The target is lipopolysaccharide heptosyltransferase II from a Burkholderiaceae bacterium.

Target sequence: MPRILVIAPHWIGDAVMSLPLITLIHNRFPNSSIDVLCTPWVGPIYRACPEMTSIIEHDFQHGALQWGLRRSIAQELKRQDYEMAFVLPNSFKSALIPWLAKIPKRIGYQGEFRFGLINLSLPNPSRHVRTPMIEHYAKLVEGLNPNSGSKKSSSASLND

Starting minibinder sequence: MTEEEKEEKFKKEMNKEAKKEFKKAKSKRELREIIVKIARDFSRDEEKGERLLRFLRERFFRRR

Computed backbone of the complex, before any changes:
Amino acid sequence: MPRILVIAPHWIGDAVMSLPLITLIHNRFPNSSIDVLCTPWVGPIYRACPEMTSIIEHDFQHGALQWGLRRSIAQELKRQDYEMAFVLPNSFKSALIPWLAKIPKRIGYQGEFRFGLINLSLPNPSRHVRTPMIEHYAKLVEGLNPNSGSKKSSSASLND
Amino acid sequence: MTEEEKEEKFKKEMNKEAKKEFKKAKSKRELREIIVKIARDFSRDEEKGERLLRFLRERFFRRR
């Protein structure tokens, strides 16, 4: 049974807008467990979500690295053998726990200075393009993407 | 004040208000009502918010 981790956004509005992604993950992996790592104030949003298995709450402060806390959480999560993590925030620090926990598939958008922390990355939209957050999060399931199985890049050649 | 600073301040205030409301909730139904209220506040400025509200109504209230 696959174990899947979701790294939640810090803000409650963003967390609400992430709920369609949770449904998409469940639909793709219906026999998986889906756990969320979040702050206590967004935890209730995920407790209302029928697809969630566990909600892991820690008091992350906005803008703070909290390296020691993140390292200790990662050590605890490493024992859970998660197969993948969806990293919803774009910050460097949001990718630390999945990376330290040795989660093999770490899906997220490309971010400043986090190359390598995320290994199944999607390009961030240009700063002049406004993508609705609902679609932005939902697109993360494409990061599992075996575009290797898709002919888009192979048929595109260089001119596309 | 920049637009980013205004947005961050708004998000901080929403977090504070939601924290108070979630503490009062005694049931999953009350949690879901709060979540829909949050989504409505976000969607009043954008047409895409109707998609979120439709999704939430279907997910939270379609199955008993």
């Amino acid at each position: 049974m696959p174990r899947i981790l979701v790294i939640a956004p810090h803000w409650i509005g963003d967390a609400v807008m992430s709920l369609p992604l949770i449904t998409l993950i469940h639909n793709r992996f219906p026999n998986s467990s889906i756990d969320v790592l979040c702050t206590p104030w967004v935890g209730p949003i995920y407790r209302a979500c029928p697809e969630m298995t566990s909600i892991i709450e820690h008091d992350f402060q906005h803008g703070a690295l909290q390296w020691g806390l993140r390292r200790s959480i990662a050590q605890e999560l490493k024992r859970q053998d998660y197969e993948m993590a969806f990293v919803l925030p774009n910050s460097f620090k949001s990718a630390l726990i999945p990376w330290l926990a040795k989660i093999p598939k770490r899906i997220g958008y490309q971010g400043e200075f986090r190359f390598g922390l995320i290994n199944l990355s999607l390009p961030n939209p240009s700063r002049h393009v406004r993508t609705p957050m609902i679609e932005h999060y939902a697109k993360l399931v494409e990061g599992l993407n075996p575009n290797s199985g898709s002919k888009k890049s192979s048929s595109a050649s260089l001119n596309d | 004040m920049t637009e980013e600073e205004k947005e961050e301040k708004f998000k901080k205030e929403m977090n504070k208000e939601a924290k108070k409301e979630f503490k009062k909730a005694k049931s999953k139904r009350e949690l879901r009502e709060i979540i829909v209220k949050i989504a409505r506040d976000f969607s009043r400025d954008e047409e895409k918010g109707e998609r979120l509200l439709r999704f939430l109504r279907e997910r939270f209230f379609r199955r008993r």

All structures and binding outcomes here come from computation, and none has been measured.

Binder Ala39, in helix 2, only grazes target Val16. What does A39V do?

Prediction: Binding is impaired, and the model cannot place the binder reliably. The site may lack room for a branched side chain. The starting sequence remains the working design.

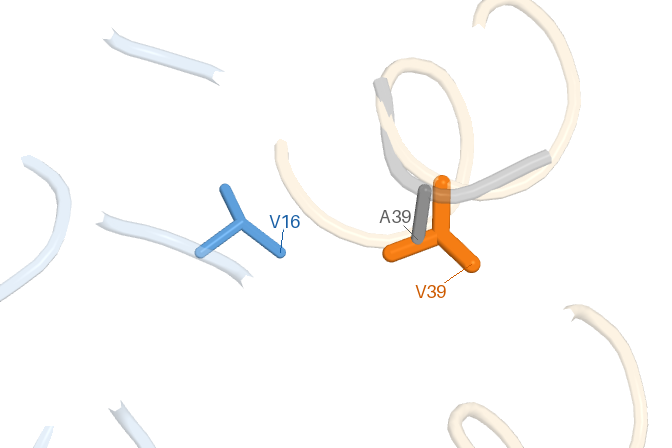
A39V beside target Val16, with the old side chain gray, the new one orange and target residues blue. Each close-up shows one of several predicted models, with close polar atoms joined by dashes; the text follows the consensus of the predictions, so the two can differ.

In helix 1, binder Asn15 hydrogen-bonds to the backbone of target His10 and Ile12 and rests against Trp11 and Ile12. In helix 2, binder Arg32 contacts target Ala48 and hydrogen-bonds to its backbone. How does N15L+R32I fare?

Prediction: This candidate scores far below the working design, with no dependable binding geometry, and is dropped. Neither new side chain can form hydrogen bonds, a plausible cause, but their effects cannot be separated.

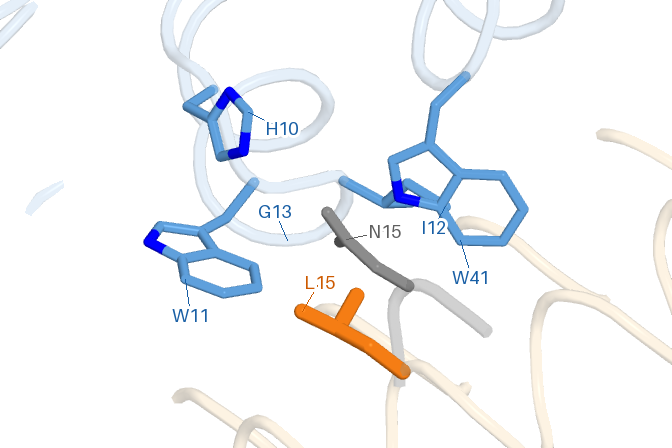
N15L with target His10, Trp11, Ile12, Gly13 and Trp41.

Binder Arg51, in helix 3, lies against target Glu135 in a salt bridge. What follows from R51K?

Prediction: The modelled interaction is about as strong as before, so the mutation is not kept. Lys51 leaves Glu135 and just brushes target Asn159, while binder Glu8 loses a hydrogen bond to target His62. Neither lost contact appears essential.

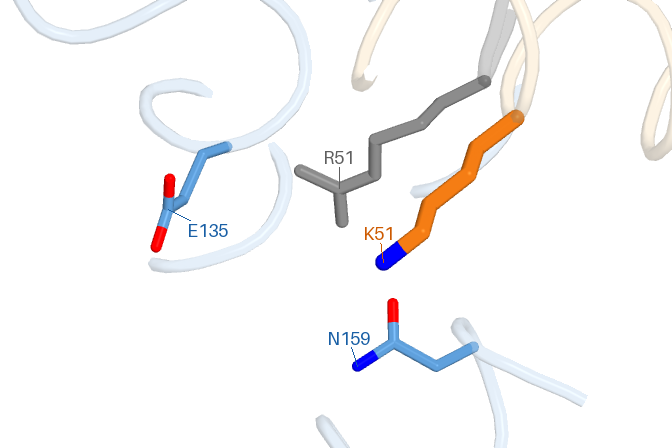
R51K with target Glu135 and Asn159.

Binder Phe60, in helix 3, rests on target Ala48. What is the effect of F60I?

Prediction: The candidate scores below the working design, and its placement is uncertain. A shorter, branched side chain may fill this space less well, so Phe60 stays.

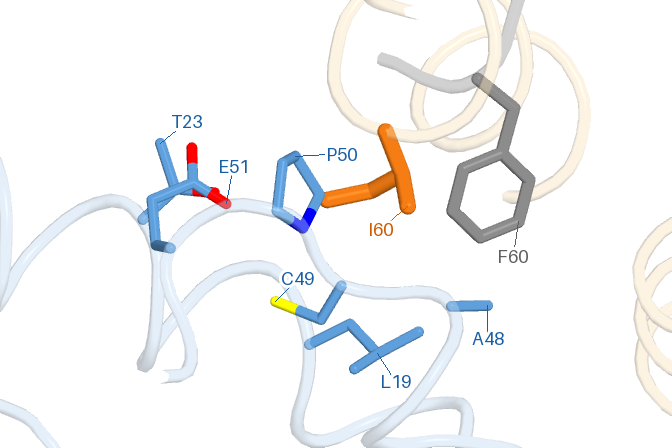
F60I with target Leu19, Thr23, Ala48 and the Cys49 to Glu51 stretch.

How does F60H change things at that same contact with target Ala48?

Prediction: The modelled interaction gets weaker, and Phe60 is retained. His60 contacts target Leu19, Cys49 and Pro50 and hydrogen-bonds to Thr23 and Glu51, but binder Arg59 loses its Pro50 contact and Glu51 salt bridge. With isoleucine also scoring lower, the site seems to prefer a large nonpolar ring.

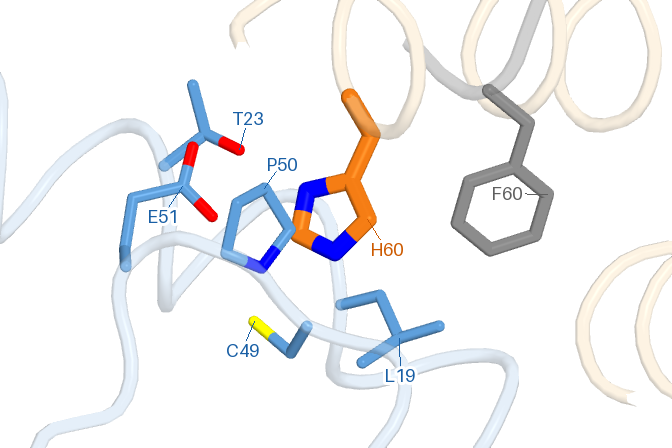
F60H, with the old binder overlaid on the new pose, near target Leu19, Thr23, Cys49, Pro50 and Glu51.

Binder Arg51 still pairs with target Glu135. What happens with R51N?

Prediction: Binding is essentially unchanged, and the mutation is set aside. Asn51 makes no consistent target contact, while binder Ile38 picks up target Val16. As with lysine, the salt bridge looks dispensable, perhaps because water competes for these charges.

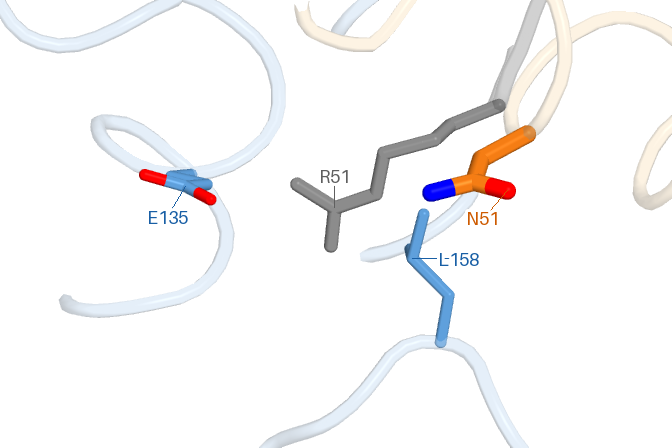
R51N with target Glu135 and Leu158.

Binder Ile35, in helix 2, sits against target Val16 and Ile45. How does I35Y compare?

Prediction: It scores far below the working design and yields no trustworthy model of the complex. A bulky ring with a polar tip probably fits this hydrophobic patch poorly. Ile35 stays.

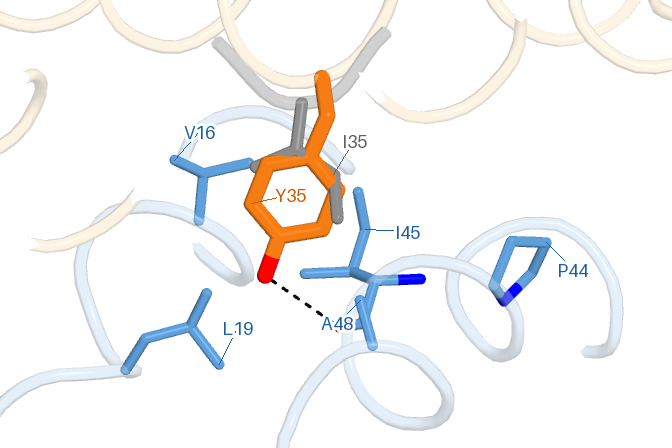
I35Y with target Val16, Leu19, Pro44, Ile45 and Ala48.

Binder Asn15 touches target Trp11 and Ile12 and bonds to the backbone of His10 and Ile12. What does N15D do on its own?

Prediction: The modelled interaction gets stronger, and this becomes the working design. Asp15 keeps the packing and the Ile12 hydrogen bond, though not the His10 bond. Binder Glu8 loses target His62, and binder Arg59 loses target Pro50. A carboxylate may be a better partner for backbone NH groups where this target helix begins.

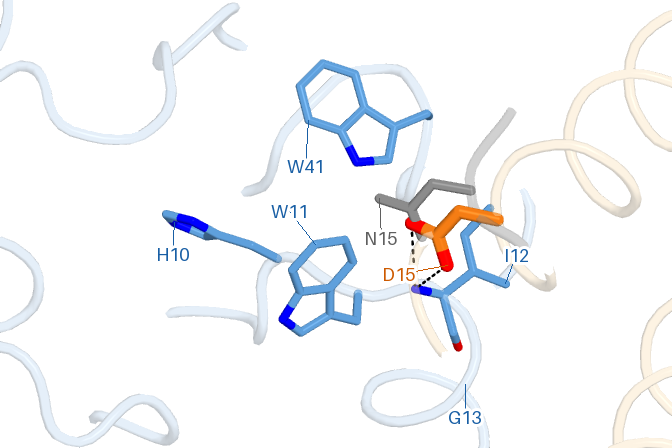
N15D with target His10, Trp11, Ile12, Gly13 and Trp41.

Binder Leu31, in helix 2, lightly touches target Pro44, Arg47 and Ala48. What comes of L31F?

Prediction: The mutation impairs binding and is discarded. Phe31 settles against Pro44, but binder Phe22 loses target Ile12, and binder Arg32 stops packing against Ala48. The larger ring may push its neighbours out of position.

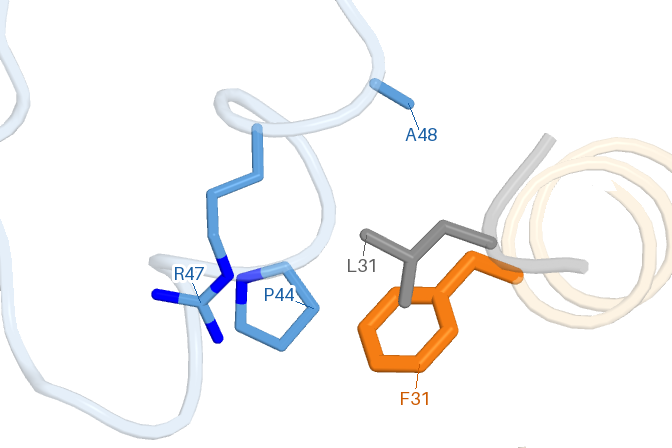
L31F with target Pro44, Arg47 and Ala48.

Binder Phe42, in helix 2, covers target Gly13 and Met17. How does F42I fare?

Prediction: The candidate scores above the working design and replaces it. Ile42 touches the same residues, so the contacts alone do not explain the gain. A smaller hydrophobic side chain may simply fit more snugly.

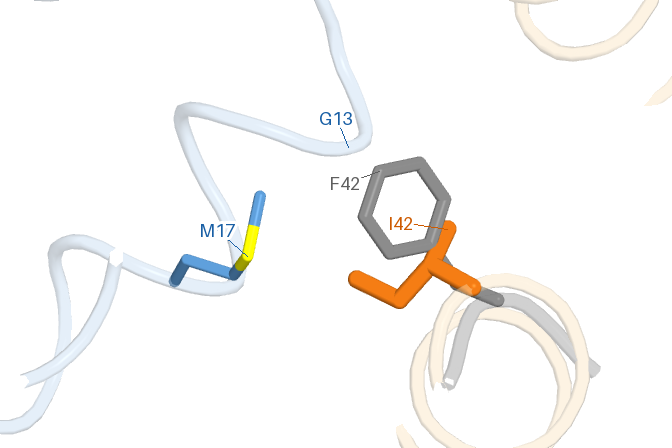
F42I with target Gly13 and Met17.

Binder Ile38, in helix 2, contacts target Val16, and binder Phe55, in helix 3, lies across target Leu19, Pro20 and Thr23. What does I38V+F55Y do?

Prediction: It scores about level with the working design and is not adopted. Val38 touches target Ile12 as well as Val16. Tyr55 keeps the ring's contacts and adds hydrogen bonds to Thr23 and the Leu19 backbone, while binder Arg51 loses its salt bridge to target Glu135. The mutations could be individually neutral or could offset each other.

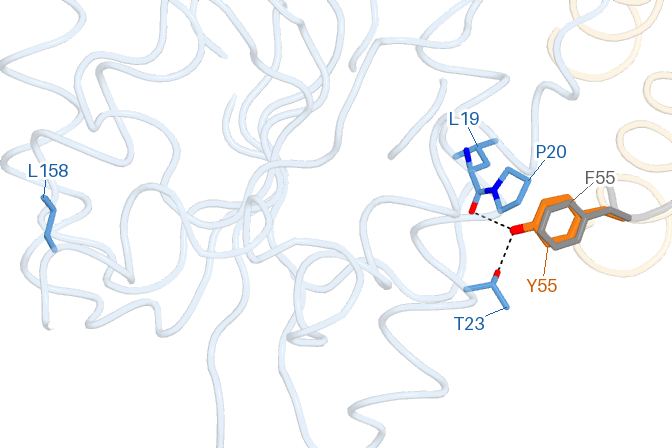
F55Y with target Leu19, Pro20, Thr23 and Leu158.

Binder Glu46, in helix 3, has no persistent contact with the target. What is the effect of E46L?

Prediction: Binding holds roughly steady, and Glu46 stays. Leu46 does not engage the target either, so its hydrophobic surface presumably has nothing to offer the interface.

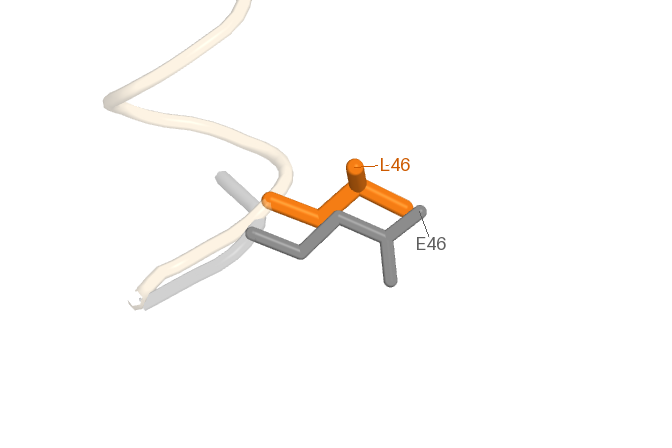
E46L, with no target residue near enough to draw.

Binder Glu8, in helix 1, leans on target Trp11. What follows from E8M?

Prediction: The modelled interaction hardly changes, and the mutation is left out. Met8 also leans on Trp11, suggesting that this contact depends more on a long side chain than on charge.

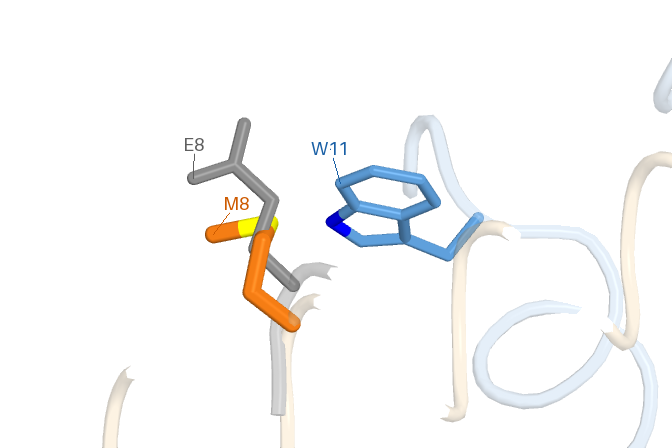
E8M with target Trp11.

Binder Lys11, in helix 1, lies along target Trp11 and forms a salt bridge with target Asp14. How does K11E compare?

Prediction: It scores below the working design, so Lys11 stays. Glu11 keeps the Trp11 contact but brings a negative charge close to Asp14. Trading attraction for repulsion probably outweighs the contact that binder Leu31 gains with target Pro44.

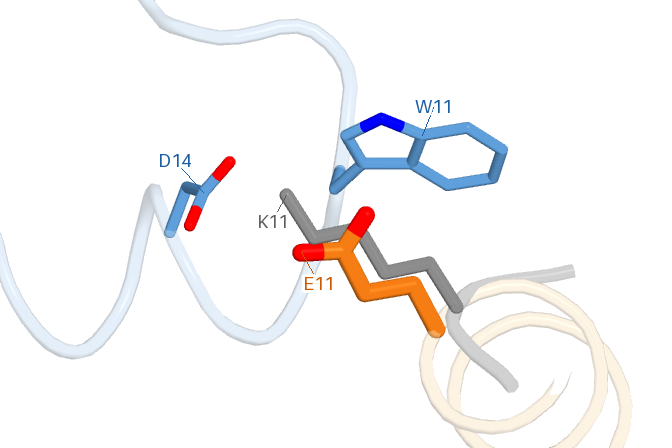
K11E with target Trp11 and Asp14.

Binder Asp15 contacts target Trp11 and Ile12 and hydrogen-bonds to the Ile12 backbone. What happens with D15S?

Prediction: The modelled interaction gets weaker, and Asp15 is retained. Ser15 preserves the hydrogen bond but loses the packing against both residues. Together with the asparagine comparison, this suggests that both reach and negative charge help here.

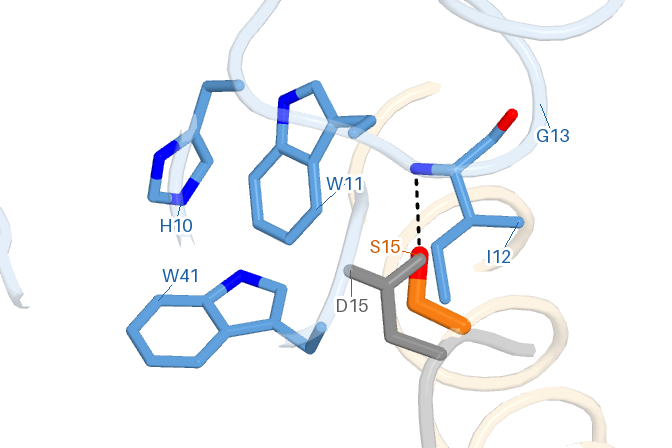
D15S with target His10, Trp11, Ile12, Gly13 and Trp41.

In helix 3, binder Lys48 touches target Pro132, and binder Arg59 forms a salt bridge with target Glu51. What does K48N+R59K do?

Prediction: The pair improves binding, and both mutations enter the working design. Asn48 still touches Pro132, while Lys59 keeps the salt bridge and adds a hydrogen bond to target Thr23. That bond may contribute, but neither mutation is tested alone.

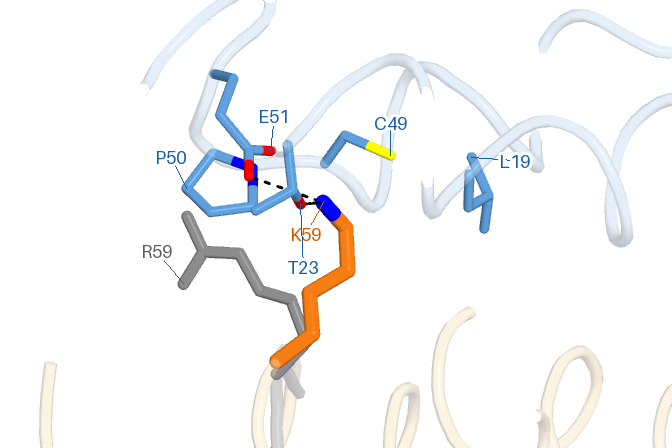
R59K with target Leu19, Thr23, Cys49, Pro50 and Glu51.

Binder Glu46 still makes no steady target contact. How does E46L fare in this background?

Prediction: It again scores about the same and is not kept. Leu46 finds no lasting partner on the target, consistent with a position outside the interface.

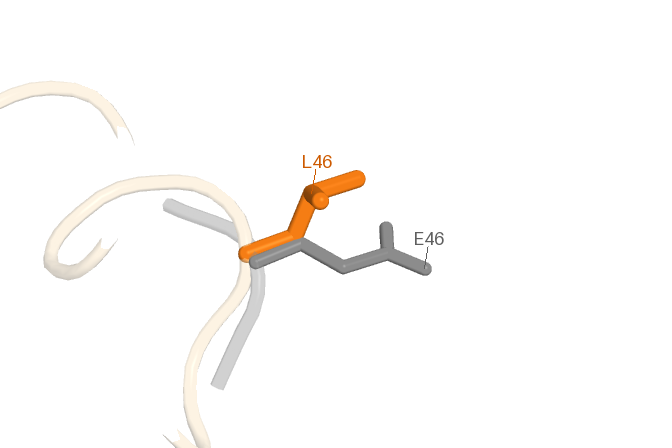
E46L, with no target residue within drawing range.

The best design overall carries N15D+F42I+K48N+R59K. It scores far above the starting design, and its interface is predicted with confidence.

Final sequence: MTEEEKEEKFKKEMDKEAKKEFKKAKSKRELREIIVKIARDISRDEENGERLLRFLREKFFRRR

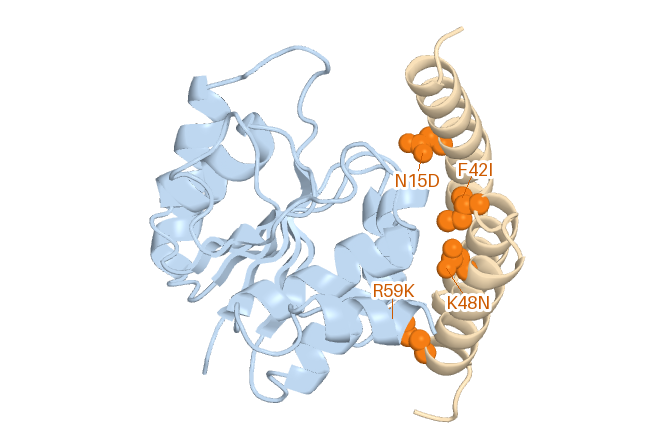
The whole final complex, with the target pale blue, the binder pale orange and the side chains that differ from the start as orange spheres.

For this target, the predictions favor a hydrophobic core of modestly sized side chains. Binder Ile35, Ile38 and Ile42 share target Val16, with Ile35 also reaching Ile45, and Ile42 covering Gly13 and Met17. Binder Phe22 contacts target Ile12, Pro44 and Ile45, while binder Leu52, Phe55 and Leu56 cover the surface around target Leu19 and Pro20. Phenylalanine is the preferred choice tested at binder position 60, against target Ala48.

Around this core, the models favor aspartate at binder position 15, facing the target's Ile12 backbone, and lysine at binder position 11, beside target Asp14. Binder Arg32 bonds to the backbone of target Ala48, and binder Lys59, introduced together with Asn48, links target Thr23 and Glu51, though neither role is isolated. Binder positions 8, 46 and 51 tolerate the substitutions tried.

The predictions argue against aromatic rings at binder positions 31, 35 and 42, valine at 39, isoleucine or histidine at 60, serine in place of Asp15, the N15L+R32I combination, and a negative charge next to target Asp14.